# Nanobody mutants against an ImmA/IrrE family metallo-endopeptidase from Phycisphaerales

Target sequence (possibly a single domain): MALRYEEMTRTMLAEYGVRVRKWRTSMSGVAWQVTYHDGTVARLIEAPRPRGPMSAAVFLHEIGHHAIGFRTYSPRCLEEYHAWAFALEQMHRWDLNVTESVRRRMHASLSYAVHKALRRGLLNLPPELIPFRDPPAPRAPAPNTPAPKTLVP

Starting nanobody, numbered sequentially: QVQLVESGGGLVQAGGSLRLSCAASGRISISSAMGWFRQAPGKEREFVAVVVELFEATDYAHSVKGRFTISRDNAKNTVYLQMNSLKPEDTAVYYCAVYESSPSLSGFYYWGQGTQVTVSS

The predicted pose of the binder on its target:
Amino acid sequence: MALRYEEMTRTMLAEYGVRVRKWRTSMSGVAWQVTYHDGTVARLIEAPRPRGPMSAAVFLHEIGHHAIGFRTYSPRCLEEYHAWAFALEQMHRWDLNVTESVRRRMHASLSYAVHKALRRGLLNLPPELIPFRDPPAPRAPAPNTPAPKTLVP
Amino acid sequence: QVQLVESGGGLVQAGGSLRLSCAASGRISISSAMGWFRQAPGKEREFVAVVVELFEATDYAHSVKGRFTISRDNAKNTVYLQMNSLKPEDTAVYYCAVYESSPSLSGFYYWGQGTQVTVSS
């Protein structure tokens, strides 16, 4: 797994021509593009270094913005949808574990983007985003919490 | 080109259950939304349920939440609607739909022909 994350990181940065400005210690990221006077383009991100499912998902989300292209999808919440879709597809490609926590993070992120769009006057929500209108349900208590023992006959 | 064929409709007593199926022919992106709409006589078509398989995410109209369950079988390219605790007001033609977004165009729906569900009191 550790070598797979390292290989994935190196390969994805090379494949999409992305440079990392800063490896973050938080599970957050940003992607942007700089166009210089001579017309050359720098594709930049800040992201956590992939070491596990969550950091890989966040990293791949930022790569996803470069992969799909900025402003390819409108409104912004649809762009976020496709950037997360890219991240999920790449996690499957690299045989990475898509944990419940990762899915909940993606849901929360998309819900935030949907509510922002609705607040700004979006009239017709793209159907792909309907499941993300509400934040993810509260996480259930851990299933391994011991129950009080009862006598067995 | 995607074709959708619904099945499983019929007549059922109130409180009963039905399971609708929608088989899709043709390619559907895993990131597409699949779902169900319904239209009662004299009413507009209304949303019932949606699933986005890639995210394992679903949603429901308020009127059916807790009674209806949408699911998808990727191997069969089929979406299901399990309808429990049916009420006379659930009587409608039920339509399967697929919505597909496009980078260069607005997305669009593919629609099935519909299947009648009638719930008697």
């Amino acid at each position: 797994m550790a070598l797979r994350y390292e290989e994935m990181t190196r390969t994805m940065l090379a494949e999409y021509g992305v440079r990392v400005r800063k490896w973050r210690t938080s599970m957050s990221g940003v992607a942007w593009q700089v166009t210089y006077h001579d017309g050359t383009v720098a594709r930049l991100i800040e992201a956590p270094r992939p070491r596990g499912p969550m950091s890989a998902a966040v990293f791949l989300h930022e790569i996803g913005h470069h992969a799909i292209g900025f402003r390819t999808y409108s409104p912004r919440c649809l762009e976020e949808y496709h950037a997360w879709a890219f991240a999920l597809e790449q996690m499957h490609r690299w045989d990475l574990n898509v944990t419940e926590s990762v899915r909940r993070r993606m849901h929360a992120s998309l819900s935030y983007a949907v509510h922002k769009a609705l607040r700004r006057g979006l009239l017709n929500l793209p159907p792909e985003l309907i499941p993300f209108r509400d934040p993810p349900a509260p996480r259930a208590p851990a299933p391994n919490t011991p129950a009080p023992k009862t006598l067995v006959p | 080109q995607v074709q959708l064929v619904e099945s499983g409709g019929g007549l059922v007593q109130a409180g009963g259950s039905l399971r609708l199926s929608c088989a899709a022919s043709g390619r559907i992106s895993i990131s597409s939304a699949m779902g169900w709409f319904r239209q009662a006589p004299g009413k507009e078509r209304e949303f019932v349920a949606v699933v986005v398989e890639l995210f394992e995410a679903t949603d429901y109209a308020h009127s059916v939440k807790g009674r209806f369950t949408i699911s998808r079988d990727n191997a069969k390219n089929t979406v299901y609607l399990q309808m429990n605790s049916l009420k006379p007001e659930d009587t409608a033609v039920y339509y399967c739909a697929v919505y597909e977004s496009s980078p260069s165009l607005s997305g669009f729906y593919y629609w099935g022909q519909g299947t009648q569900v009638t719930v008697s009191s």

All structures and outcomes here are computed predictions, not measurements.

## Mutant 1: F55W

Q: Would F55W be expected to bind less well than the starting design, our current lead?

A: Yes, less well. The binder's F55, in CDR2, nestles among target residues Y81, W84, A85, L88, M106, L110 and F132. Tryptophan keeps these neighbours and hydrogen-bonds to Y81, but loses the backbone hydrogen bond to target R103. Binder V52 also loses its packing, suggesting that the larger ring displaces the loop.

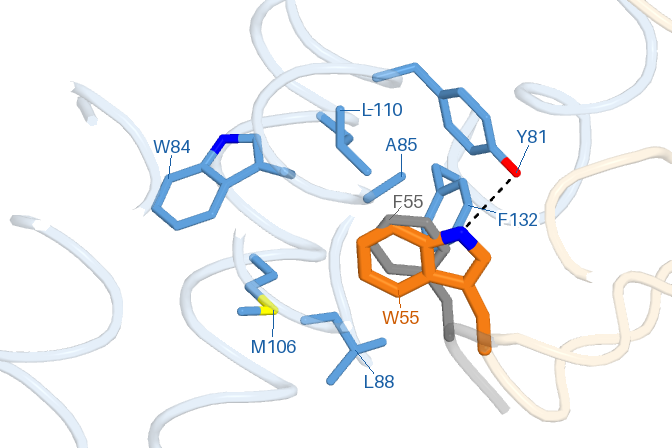
F55W beside target Y81, W84 and F132, with the old side chain gray, the new one orange and target residues blue. These views use one predicted model apiece and draw its polar contacts as dashes; the text counts only contacts that most of the models share.

## Mutant 2: S101A

Q: Should S101A raise or lower predicted binding?

A: Neither; it stays about level, and the lead stands. Removing this CDR3 hydroxyl costs hydrogen bonds to target H82 and E128. New contacts may compensate: binder P103 forms a backbone hydrogen bond with target S74, and binder L105 meets target P75 and P126.

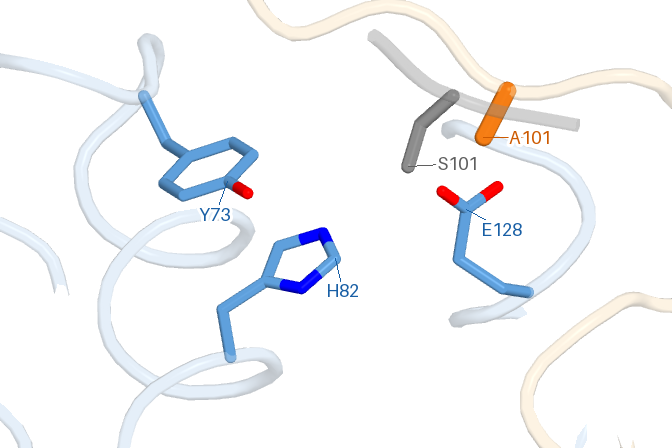
S101A with target Y73, H82 and E128.

## Mutant 3: A33R/F55W/A57V/S101P

Q: What does A33R/F55W/A57V/S101P do to predicted binding?

A: It weakens it greatly, leaving no reliable docking arrangement. In the lead, A33 of CDR1 lies against target P127 and E128, and A57 of CDR2 against target P131 and F132. Larger residues may crowd both spots, while proline could distort CDR3. F55W is unfavorable alone, but the blame cannot be apportioned.

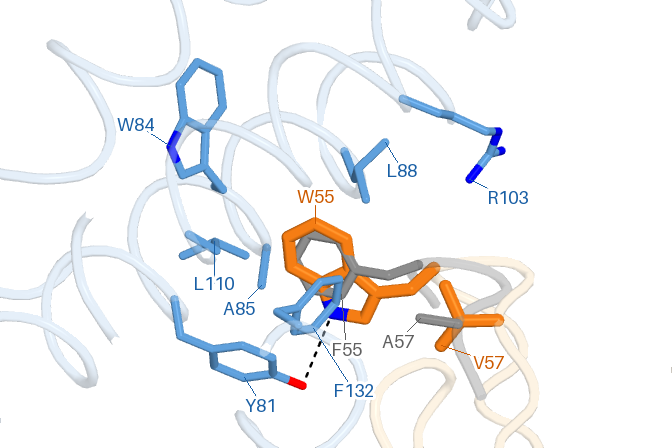
F55W and A57V near target Y81, R103 and F132.

## Mutant 4: L54W

Q: Is L54W predicted to bind less well than the current lead?

A: Yes, so L54 stays. This CDR2 leucine touches target A85 and L88, and its backbone hydrogen-bonds to target R103. Tryptophan additionally reaches Y81 and W84 but gives up the R103 bond, while binder P103 leaves target Y73. The extra bulk may shift the whole fit.

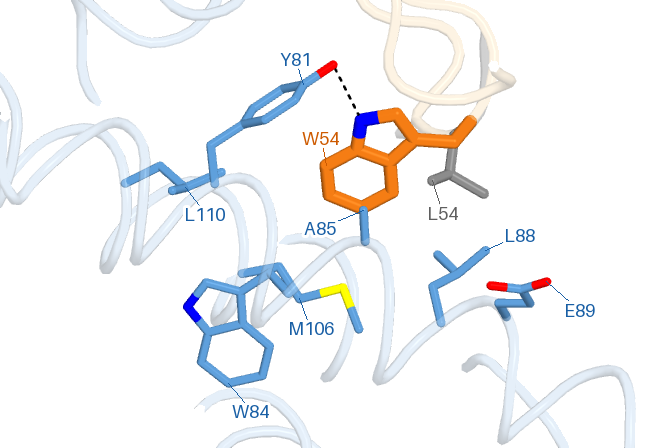
L54W with target Y81, W84, A85 and L88.

## Mutant 5: S31R

Q: Relative to the current lead, would S31R be expected to raise or lower binding?

A: Raise it, most likely, making this mutant the lead. The CDR1 serine contacts only target Y81. Arginine retains the backbone hydrogen bond there and extends to hydrogen-bond with H82, rest on A85 and form a salt bridge with E89. Its reach and positive charge apparently outweigh lost packing, including binder F47 against target I130.

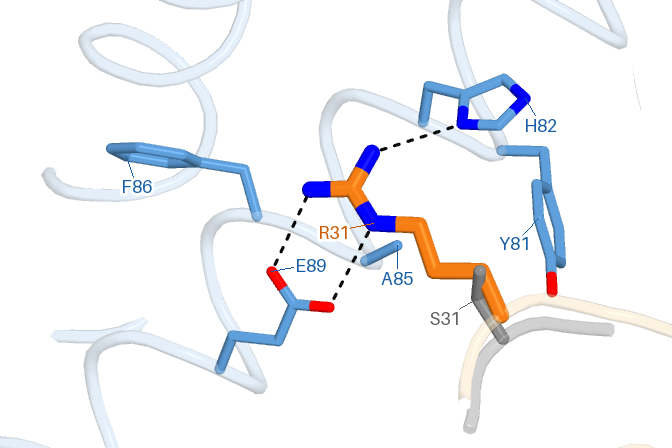
S31R with target Y81, H82, A85 and E89.

## Mutant 6: V52K

Q: What does V52K do to modelled binding?

A: It weakens it sharply, and the complex can no longer be placed with confidence. The CDR2 valine fits between target Y81, E128 and P131. Although lysine could in principle pair with E128, the space probably cannot accommodate a long, charged side chain.

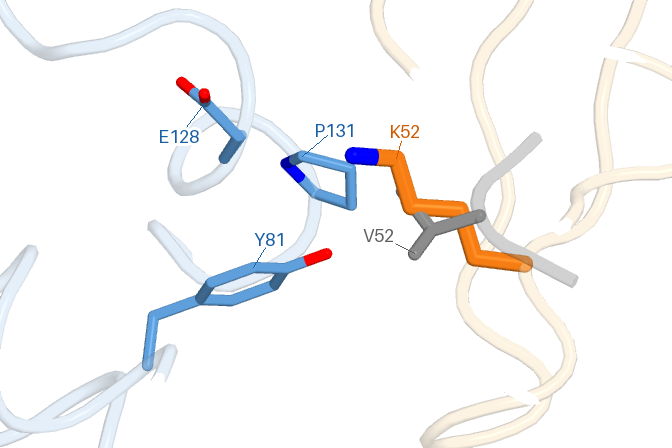
V52K with target Y81, E128 and P131.

## Mutant 7: A57P

Q: Would A57P be expected to bind less well than the current lead?

A: Yes, far less well. Proline keeps alanine's contacts with target P131 and F132 and adds H107. However, binder V52 and D59 both lose P131, and F55 loses its backbone hydrogen bond to target R103. Proline's constrained backbone plausibly bends CDR2 out of shape.

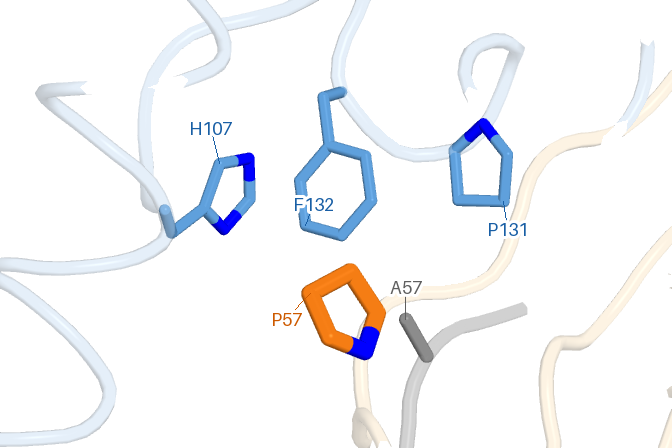
A57P with target H107, P131 and F132.

## Mutant 8: V52H

Q: Should V52H raise or lower predicted binding?

A: Lower it steeply, with no dependable model of the complex. Histidine, like lysine, is larger and more polar than valine. Together they suggest that the gap between target Y81, E128 and P131 suits a compact, nonpolar residue.

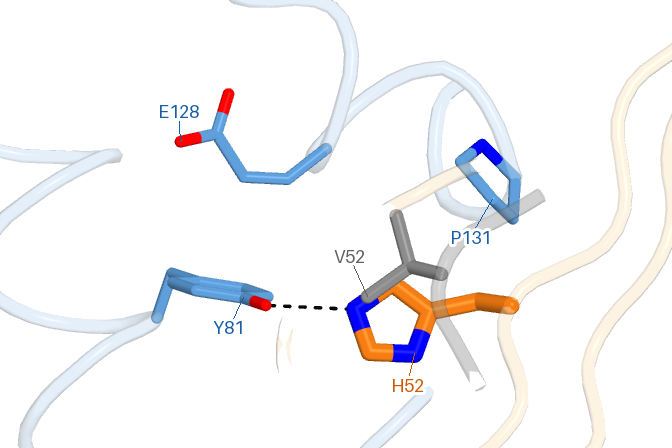
V52H with target Y81, E128 and P131.

## Mutant 9: Y99F

Q: What does Y99F do to predicted binding?

A: Nothing notable, so Y99 stays. Without its hydroxyl, this CDR3 ring still rests on target P127 but no longer on E128, while binder F47 regains target I130. The hydroxyl seems dispensable.

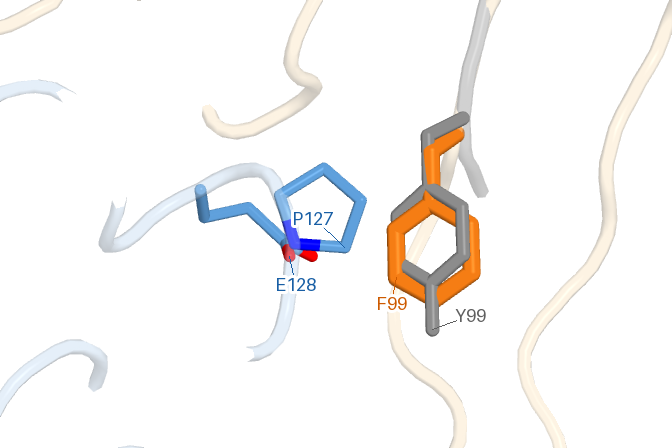
Y99F with target P127 and E128.

## Mutant 10: S101N

Q: Is S101N predicted to bind less well than the current lead?

A: No, about as well, and the lead is unchanged. Asparagine trades serine's hydrogen bonds to target H82 and E128 for packing against L78. As with alanine, those bonds appear replaceable.

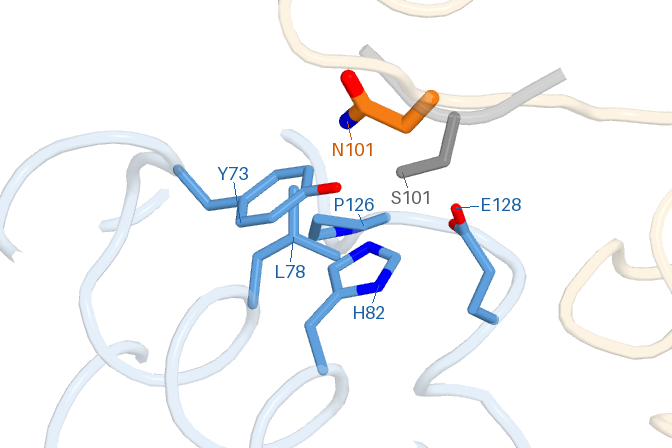
S101N with target L78, H82 and E128.

## Mutant 11: S102R

Q: Would S102R be expected to raise or lower binding?

A: Raise it, most likely, and the edit is carried forward. Direct contacts do not explain why: this CDR3 serine only grazes target Y73 and L78, and arginine only grazes Y73. The benefit may be indirect, since binder F47 gains packing on target I130, S101 meets target L78, and L54's backbone hydrogen-bonds to target R103.

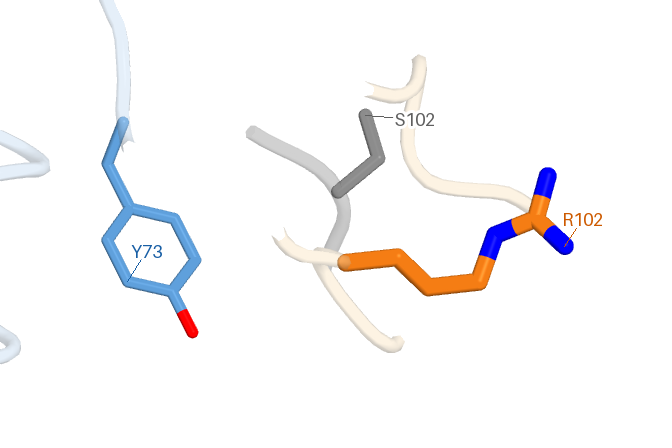
S102R with target Y73.

## Mutant 12: I30S/Y99H/S104N/Y109W

Q: What does I30S/Y99H/S104N/Y109W do to predicted binding?

A: It strengthens it, and all four edits enter the lead. In CDR3, H99 preserves packing on target P127 and E128 and adds a hydrogen bond to E128. N104 keeps serine's backbone hydrogen bond with target T72 and now packs there too. W109, like tyrosine, lies on target P127. Position 30, in CDR1, only brushes target E89 either way.

Elsewhere, binder Y60 gains a backbone hydrogen bond to target R133 and S101 meets target Y73, while L54 loses its bond to target R103. No edit is tested alone, so none can claim the credit.

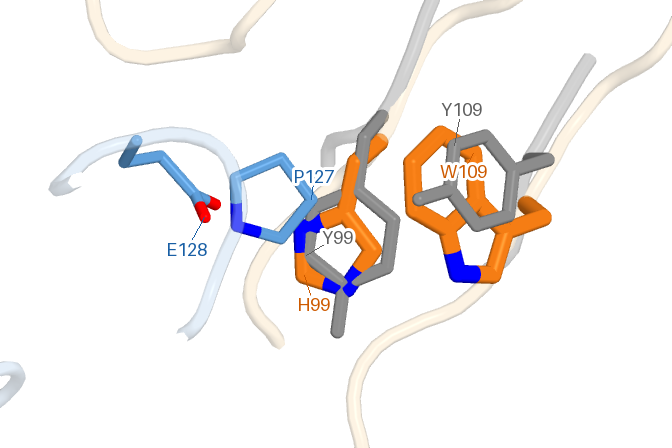
Y99H and Y109W with target P127 and E128.

## Mutant 13: E56D

Q: Would E56D be expected to bind less well than the current lead?

A: No, about as well; E56 stays. The shorter CDR2 acid loses its salt bridge with target R103, and binder F55 loses its backbone hydrogen bond there. Neither seems essential in this setting, perhaps because exposed polar groups can bond with water instead.

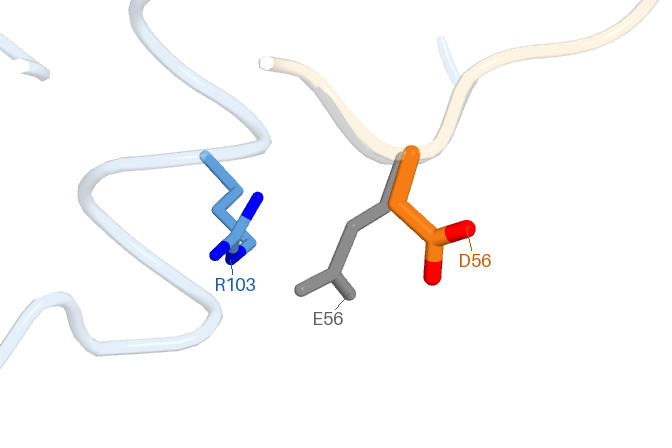
E56D with target R103.

## Mutant 14: R31V/V52I/F55L/R102Y

Q: Should R31V/V52I/F55L/R102Y raise or lower predicted binding?

A: Lower it greatly, with no trustworthy binding arrangement emerging. The mutant removes both beneficial arginines, including the partner of target E89, enlarges binder position 52 and takes the aromatic ring from position 55. Any of these could contribute.

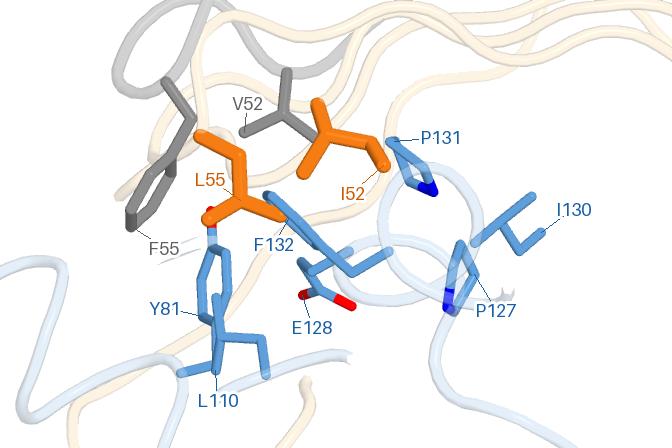
F55L and V52I, overlaid on the current lead's pose, near target Y81, P131 and F132.

## Mutant 15: F55L

Q: What does F55L alone do to predicted binding?

A: It weakens it, so F55 stays. Leucine keeps target Y81, L88 and F132 and the backbone hydrogen bond to R103, but no longer reaches W84, A85, M106 or L110. Leucine appears to underfill a pocket that tryptophan overfills.

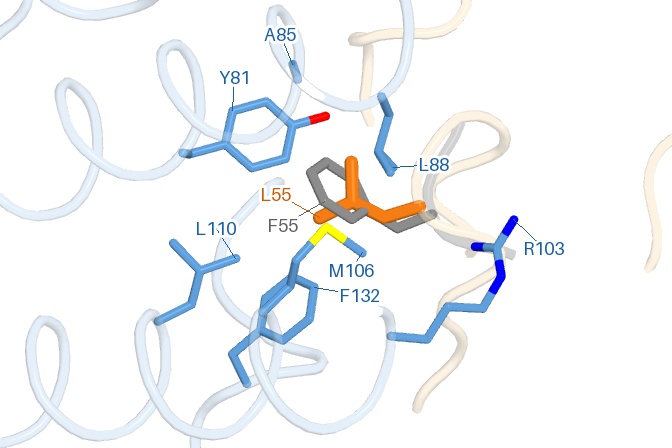
F55L with target Y81, L88, M106, L110 and F132.

## What this target wants

The best design is mutant 12, carrying I30S/S31R/Y99H/S102R/S104N/Y109W and predicted to bind far better than the start: QVQLVESGGGLVQAGGSLRLSCAASGRISSRSAMGWFRQAPGKEREFVAVVVELFEATDYAHSVKGRFTISRDNAKNTVYLQMNSLKPEDTAVYYCAVHESRPNLSGFWYWGQGTQVTVSS

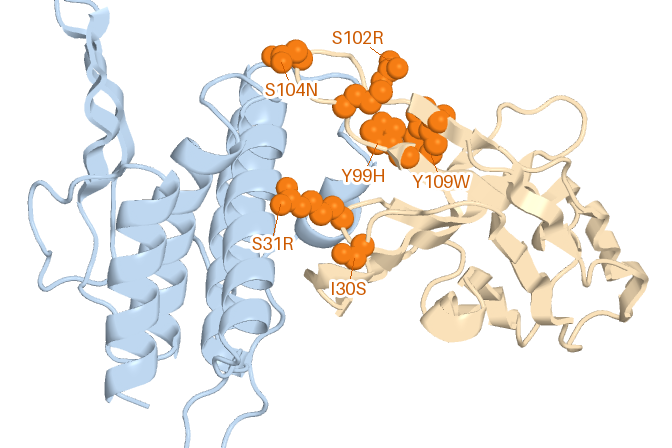
The final complex, with the target pale blue, the binder pale orange and side chains differing from the start as orange spheres.

The predictions favor an interface centred on CDR2: phenylalanine at 55 filling the target's hydrophobic pocket, leucine at 54 beside it, and compact valine at 52 and alanine at 57 against target P131. In CDR1, they favor arginine at 31, reaching target H82 and E89.

In CDR3, arginine at 102 helps for unclear reasons, and H99, N104 and W109 are supported only as a group with S30. Binder position 101 tolerates alanine or asparagine, and 56 tolerates aspartate.

The predictions argue against tryptophan at 54 or 55, leucine at 55, large polar residues at 52 and proline at 57, even where these add contacts.